Mutations in a minibinder against TonB

The surface covered by the binder was mostly loop, with lysine and arginine side chains set among hydrophobic ones. It belonged to the energy transducer TonB from Chryseobacterium, and the binder was an 84-residue minibinder of helices and strands.

Target sequence: MKKIILFLFFTFNCWALAQNTPRYDYKPAVQSIPQEILQKLGFPDYKANIAETEPTFQGGLYIFRAAISDKFDTSAVESGSGRLSTILFFIIEKDGTISEVTTSGANGDFNKEAERTVKSIKNIWVPAKAGNKPIRYVYELPLVMNFD

Starting binder: MSEEALAFIKKNAPNMVDYGPQRLKDGRILFYVLYVDDEGFLSQAIIEAEDEEEGEEVAELLEEALEISEEADKARGLSSSSSQ

The two are predicted to dock like this:
Amino acid sequence: MKKIILFLFFTFNCWALAQNTPRYDYKPAVQSIPQEILQKLGFPDYKANIAETEPTFQGGLYIFRAAISDKFDTSAVESGSGRLSTILFFIIEKDGTISEVTTSGANGDFNKEAERTVKSIKNIWVPAKAGNKPIRYVYELPLVMNFD
Amino acid sequence: MSEEALAFIKKNAPNMVDYGPQRLKDGRILFYVLYVDDEGFLSQAIIEAEDEEEGEEVAELLEEALEISEEADKARGLSSSSSQ
């Protein structure tokens, strides 16, 4: 009778013990999603956030960034001036829709408007995939704007 | 084969993506199994076989699970796009 080692969120141990790299490159990255962000997105435990094919926006990322710029209401950002920045984190669902949006940045008004803007973009992403299966994926998108 | 390994394979067969064996110096075999978890994210599990004979048992079950997964994809309308 053998012991099964079921290892849902401890791929680091498997990766470190094996002389061979796992078939999928499952990296605990320095730039992995912060635990606080994972919790805000509804994941109480670690997620490596991997895919065989990463999600893409139809027409390319520049189209998505242009949509953000077009829909962003600069008058909603009452506190702050000059160059403001944040990092958007959002879940791209198996059907390509965005379900949860959060941010990591210093300016609360900027963060709030960035989240609203991304949620308002109705265009469908091509979802992340593993084999033929669409999967959920957390997309990370830095956003910088100048305010005068 | 352990009850936990068999239960895992049966539960996750429709969502199985791939697997790969790693042979250890002491004769054990680790099967790295890639699958879509209950939350919809790509995840990994490890199934240990004590020797080659048990390893063949595990491999056969994982191959059957991949066939079930392919059939489940077809039933879900997911494109296989590669020739069968």

Every structure and outcome here came from computational prediction, and none was measured at the bench. All mutations were in the binder, each round building on the running best.

Round 1 made G to D at position 40, in the third strand, and S to H at position 80, in the tail loop. With both made, the binder was predicted to grip the target more tightly than the starting design. D40 kept the glycine's backbone-to-backbone hydrogen bond with target R136, lay against that residue and formed a salt bridge with target K94, while H80 lost the serine's faint contact with target N132. The pose shifted, bringing binder F41 onto target Y137 and binder L42 onto target A51. An acid on a basic patch seemed the likelier cause, though neither mutation was tested alone. Both were carried forward.

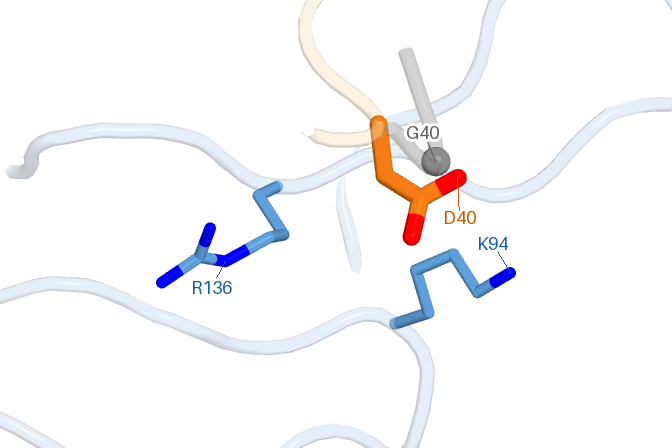
G to D at position 40, with the old side chain gray, the new one orange, and target K94 and R136 blue. Here and below, any dashes link polar atoms that lie close in one sampled model; the text counts only contacts that most of the models share.

Round 2 made D to N at position 18, in the first strand, and E to D at position 39, in the loop before the third strand. Once these were adopted, the modelled binder bound more tightly. N18 gave up a salt bridge with target R23 and only grazed target Y24. In a shifted pose, D39 kept the salt bridge with target K47 and the backbone hydrogen bond to target R136, and now also rested against K47 and target F43. The shorter acid may have fitted more snugly, but its share could not be separated. Both were kept.

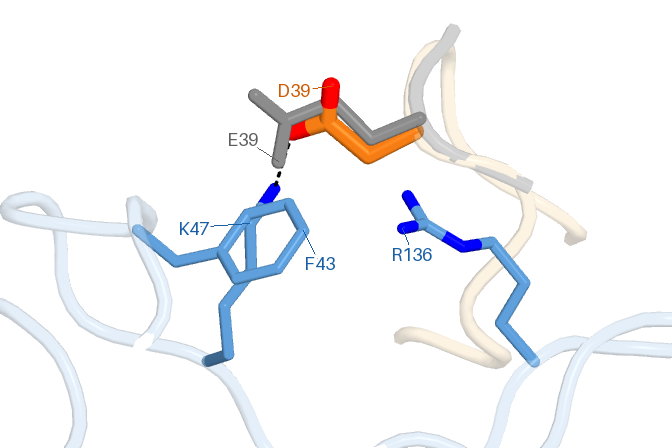
E to D at position 39, with target F43, K47 and R136.

Round 3 made Q to L at position 22, in the first strand, and D to Y at position 40. Against the running best, the variant was predicted to bind far more weakly. It could not be placed reliably, so its contacts were unknown. Tyrosine could not supply the charge D40 had offered target K94, but either mutation might have been responsible. Both were dropped.

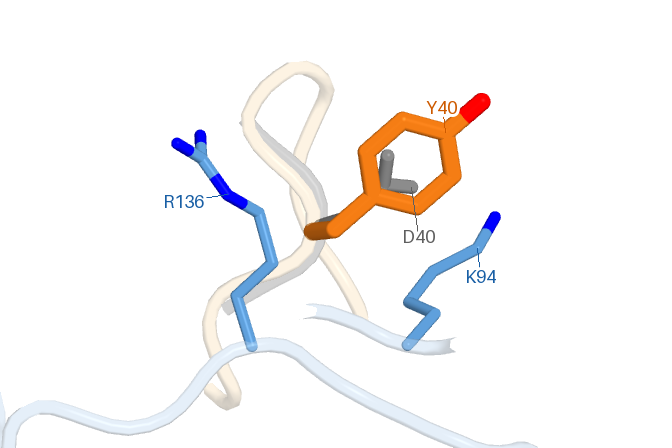
D to Y at position 40, overlaid on the earlier pose, with target K94 and R136.

Round 4 made Q to L at position 22 alone. With this mutation, predicted engagement with the target was severely impaired. The pose moved, but neither residue held a lasting target contact, leaving the cause unexplained. The leucine was discarded, and since it was so damaging alone, round 3 said little about tyrosine at position 40.

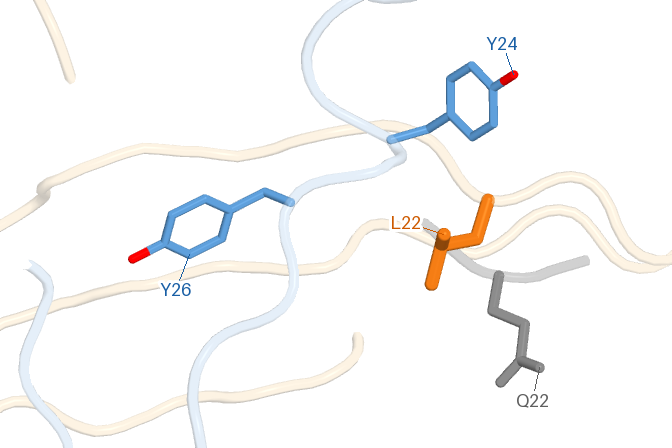
Q to L at position 22, with target Y24 and Y26.

Round 5 made M to I at position 16, in the loop before the first strand. For this variant, computed affinity declined. Both residues only brushed target K133, but the binder shifted and its L78 came away from target P134. Isoleucine branches close to the backbone and may have altered the loop's shape. Methionine stayed.

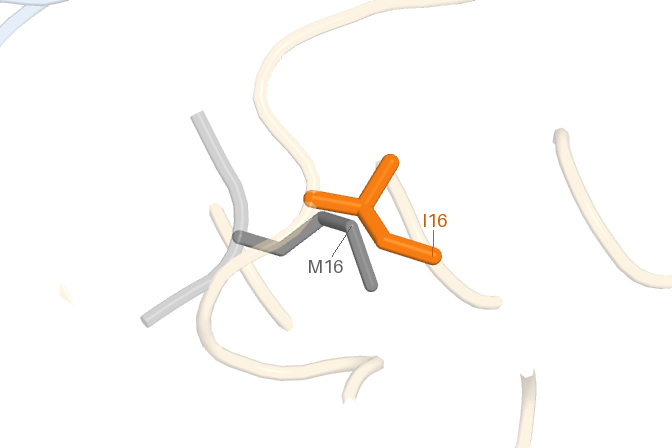
M to I at position 16, with no target residue near enough to draw.

Round 6 made L to G at position 42, in the third strand. With that done, the binder was expected to grip more tightly than the running best. Leucine had lain against target I50, A51, A130 and I135. Glycine traded those contacts for a backbone-to-backbone hydrogen bond with I50, and binder L34 also settled against I50. Removing the side chain probably let the backbones approach closely enough to pair. This variant became the running best.

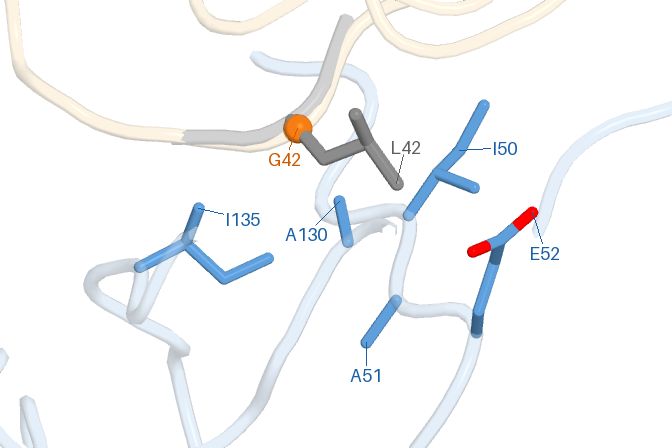
L to G at position 42, with target I50, A51, E52, A130 and I135.

Round 7 made Y to W at position 32, in the second strand. With this variant adopted, the modelled binder bound about as before. Tryptophan kept the contact with target Y26 and reached target P28, while binder Q44 met target I50. The extra contact apparently added little, and tyrosine was retained.

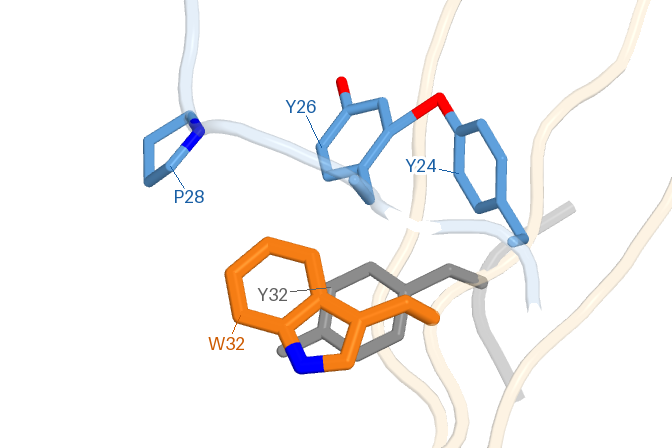
Y to W at position 32, with target Y24, Y26 and P28.

Round 8 made F to Y at position 31, in the second strand, and D to N at position 39. Side by side, variant and running best were predicted to bind about equally. Position 31 had no stable target contact either way. N39 kept the backbone hydrogen bond to target R136 but left target F43 and K47, and binder D37 also lost its salt bridge to K47. In the shifted pose binder F41 gained target Y46, so either the losses were offset or those bridges were dispensable. Neither mutation was kept.

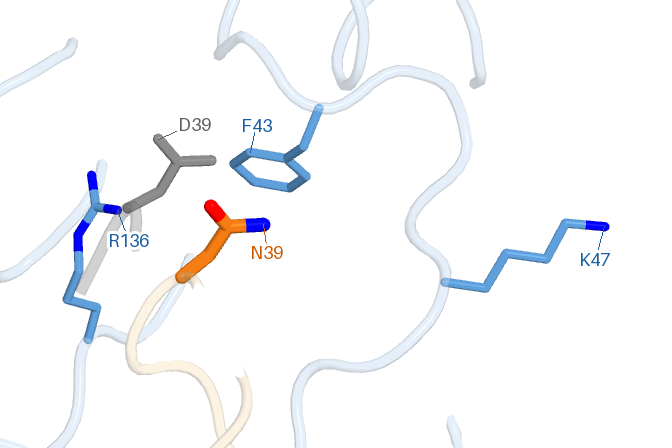
D to N at position 39, with target F43, K47 and R136.

Round 9 made D to T at position 37, in the second strand, and E to Y at position 56, in the second helix. When the binder took these on, its computed engagement was greatly impaired. Positions 37 and 39 lost their salt bridges with target K47, while binder F41 gained target Y46. Y56 met target W15 and Q19, where glutamate had made no lasting contact. Round 8 had tolerated losing the same bridges, so that loss alone seemed an insufficient explanation. The pair was dropped.

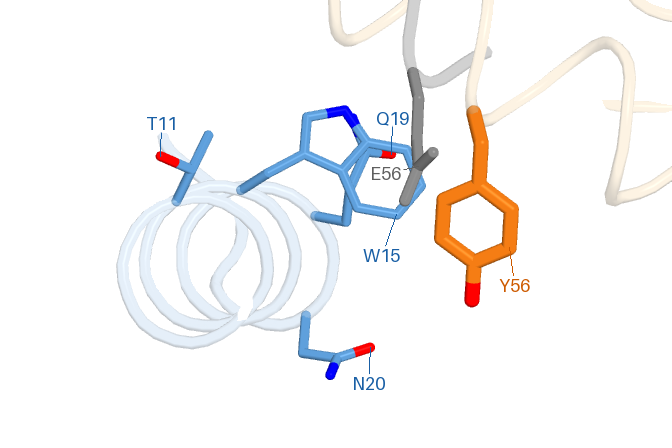
E to Y at position 56, with target T11, W15, Q19 and N20.

Round 10 made D to P at position 39 and L to V at position 78, in the tail loop. Predicted affinity fell steeply, and no trustworthy pose emerged. Proline might have distorted the loop facing target K47 and R136, or the shorter valine might have missed leucine's contacts with target K133 and P134. Neither was carried forward.

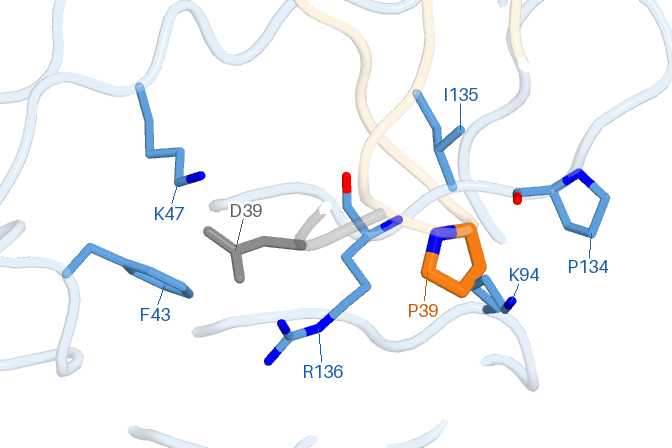
D to P at position 39, overlaid on the earlier pose, with target residues including F43, K47 and R136.

Round 11 made F to N at position 41, in the third strand. Once mutated, the binder was predicted to grip far more loosely than the running best. The ring had nestled among target F43, K47, R136, Y137 and V138. Asparagine retained only F43 and added a hydrogen bond to the backbone of target D45. As the pose shifted, binder Q44 reached target Y24, but binder D37 and D39 lost contacts with K47. A small polar group evidently could not replace a ring among nonpolar side chains and the aliphatic stems of lysine and arginine. Phenylalanine stayed.

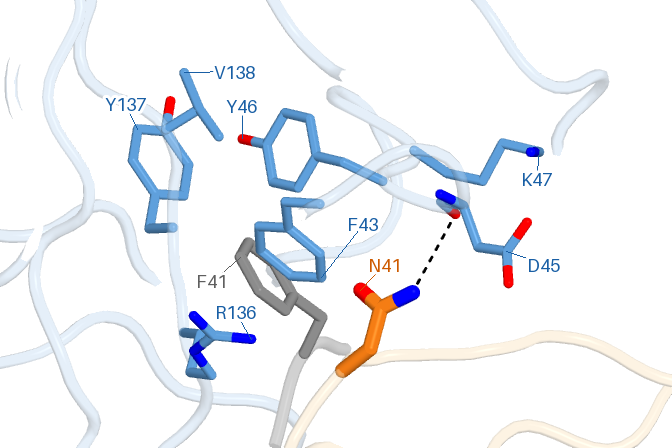
F to N at position 41, with target residues including F43, D45, K47, R136, Y137 and V138.

Round 12 made E to R at position 56 and L to A at position 78. With both adopted, the modelled binder bound much more loosely. Position 56 made no lasting target contact with either charge. Alanine lost leucine's hold on target K133 and P134, and binder Y32 left target Y26 as the pose moved. This suggested that position 78 needed bulk, though the charge reversal could also have mattered. Both were discarded.

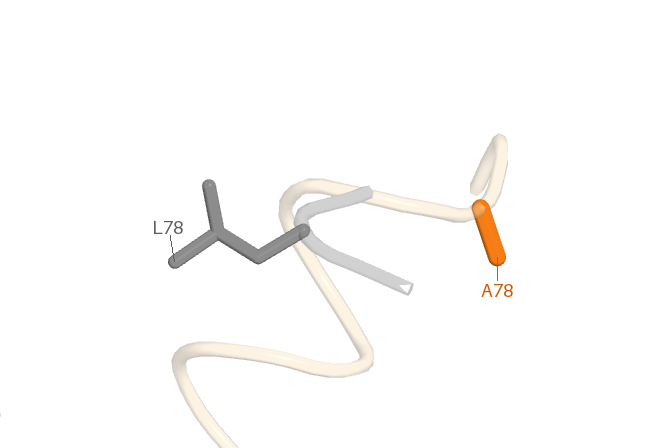
L to A at position 78, with the earlier binder overlaid on the new pose.

Round 13 made G to S at position 20 and Q to E at position 22, both in the first strand. Compared with the running best, the variant was predicted to bind about the same. Glycine had skimmed target Y24 and Y26, whereas neither new residue engaged the target consistently. In the shifted pose, binder N18 exchanged Y24 for a hydrogen bond to target E52, and binder Y32 lost Y26. Position 22 thus seemed to accept a polar residue of glutamine's shape better than leucine. The running best was unchanged.

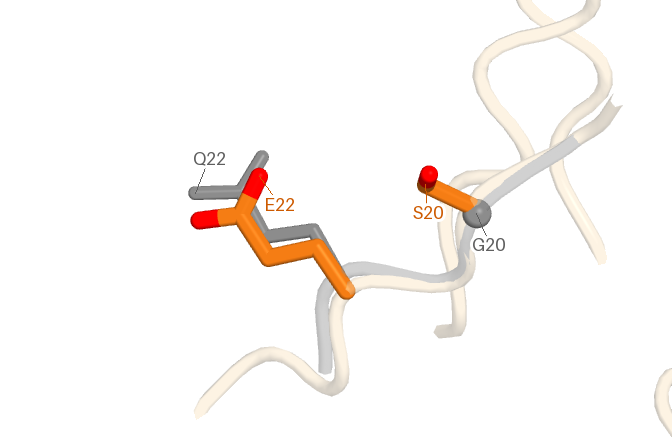
Q to E at position 22 and G to S at position 20, with the earlier binder overlaid on the new pose.

Round 14 made G to A at position 20 and I to L at position 29, in the second strand. With these in place, predicted engagement was essentially preserved. The pose shifted and the new methyl group leaned on target Y24, to no evident benefit, while position 29 stayed out of the interface. Neither was kept.

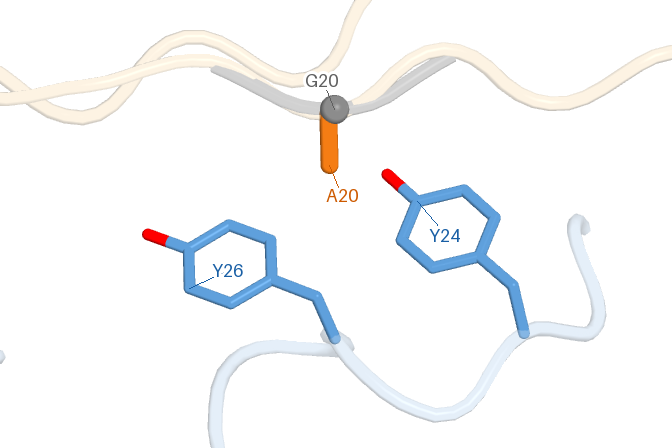
G to A at position 20, with target Y24 and Y26 and the earlier binder overlaid on the new pose.

Round 15 made Y to S at position 32. Computed affinity held roughly steady. Serine lost the contact with target Y26, and in the adjusted pose binder N18 hydrogen bonded to target E52. With both tryptophan and serine tolerated, an aromatic ring here appeared optional. The mutation was not carried forward.

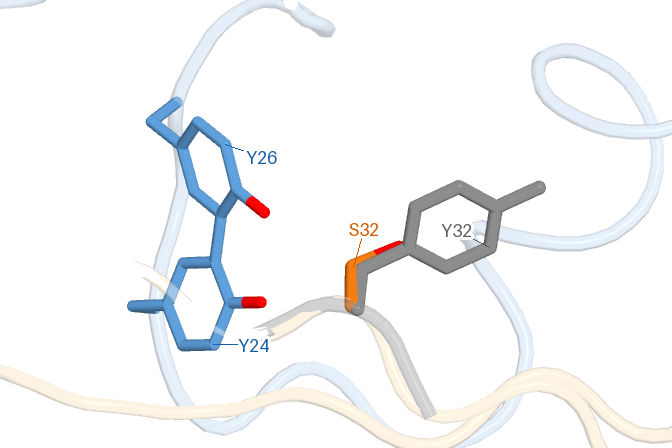
Y to S at position 32, with target Y24 and Y26 and the earlier binder overlaid on the new pose.

Round 16 made D to M at position 73, in the second helix, and L to Q at position 78. With both made, the binder was expected to grip far more loosely than the running best. It took a different pose: M73 grazed target Y26 instead of forming aspartate's salt bridge with target K133, and Q78 lay on target P28 instead of K133 and P134. Losing the charge, the hydrophobic contact or both probably released that target loop. The pair was dropped.

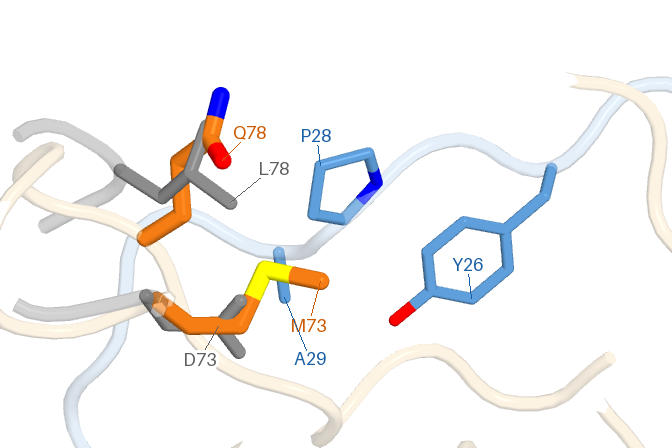
L to Q at position 78 and D to M at position 73, with target Y26, P28 and A29 and the earlier binder overlaid on the new pose.

Round 17 made E to Q at position 63, in the second helix. With this variant adopted, the modelled binder bound much as before. The pose shifted, but neither residue kept a target contact, so this charge seemed unimportant to the interface. Glutamate stayed.

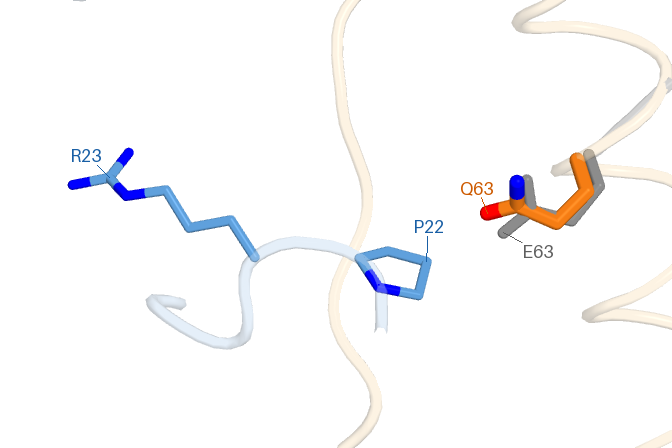
E to Q at position 63, with target P22 and R23.

Round 18 made V to T at position 36, in the second strand, and D to V at position 73. Against the running best, the variant was predicted to bind far more weakly, and it could not be placed with confidence. Threonine put a hydroxyl where valine had lain against target K133 and I135, and V73 could not form the salt bridge with K133. Either might have explained the loss, and neither was kept.

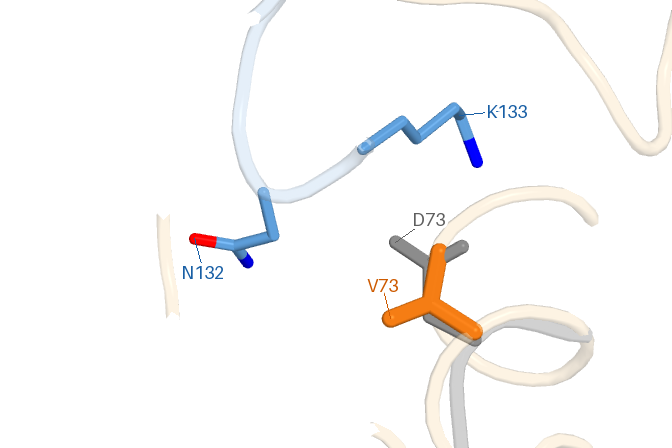
D to V at position 73, overlaid on the earlier pose, with target N132 and K133.

The overall best was the design from round 6, carrying N18, D39, D40, G42 and H80. Its interface was confidently modelled, and it was predicted to bind far better than the start.

Final binder: MSEEALAFIKKNAPNMVNYGPQRLKDGRILFYVLYVDDDDFGSQAIIEAEDEEEGEEVAELLEEALEISEEADKARGLSHSSSQ

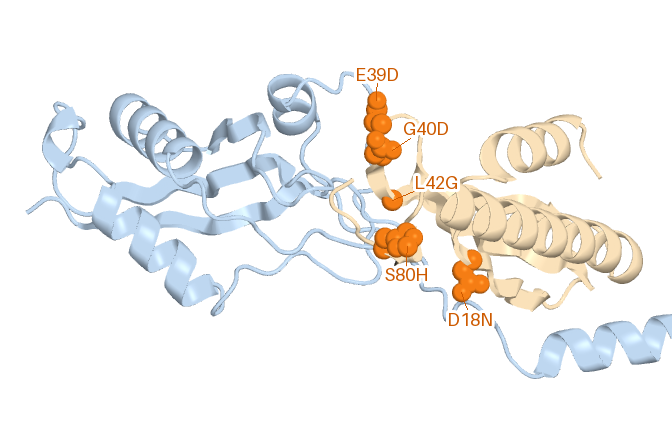
The final complex, with the target pale blue, the binder pale orange and side chains that differ from the start as orange spheres.

The predictions favored a binder whose positions 39 to 42 lay close along the target: a short acid at 39 by target K47, an acid at 40 by target K94 and R136, phenylalanine at 41 among target F43, Y137 and V138, and glycine at 42 for backbone pairing with target I50. Single mutations supported the choices at 41 and 42. The acids arrived in paired mutations, and asparagine was tolerated at 39.

They also favored enclosing target K133 to I135 with hydrophobic V36 and L78 and acidic D73, although that evidence came entirely from pairs. Binder positions 20, 29, 31, 32 and 63 tolerated what was tried. The predictions argued against leucine at 22 or 42, isoleucine at 16 and a small polar residue at 41 and, less certainly, against proline at 39, replacing D37 or E56, and making position 78 smaller or polar.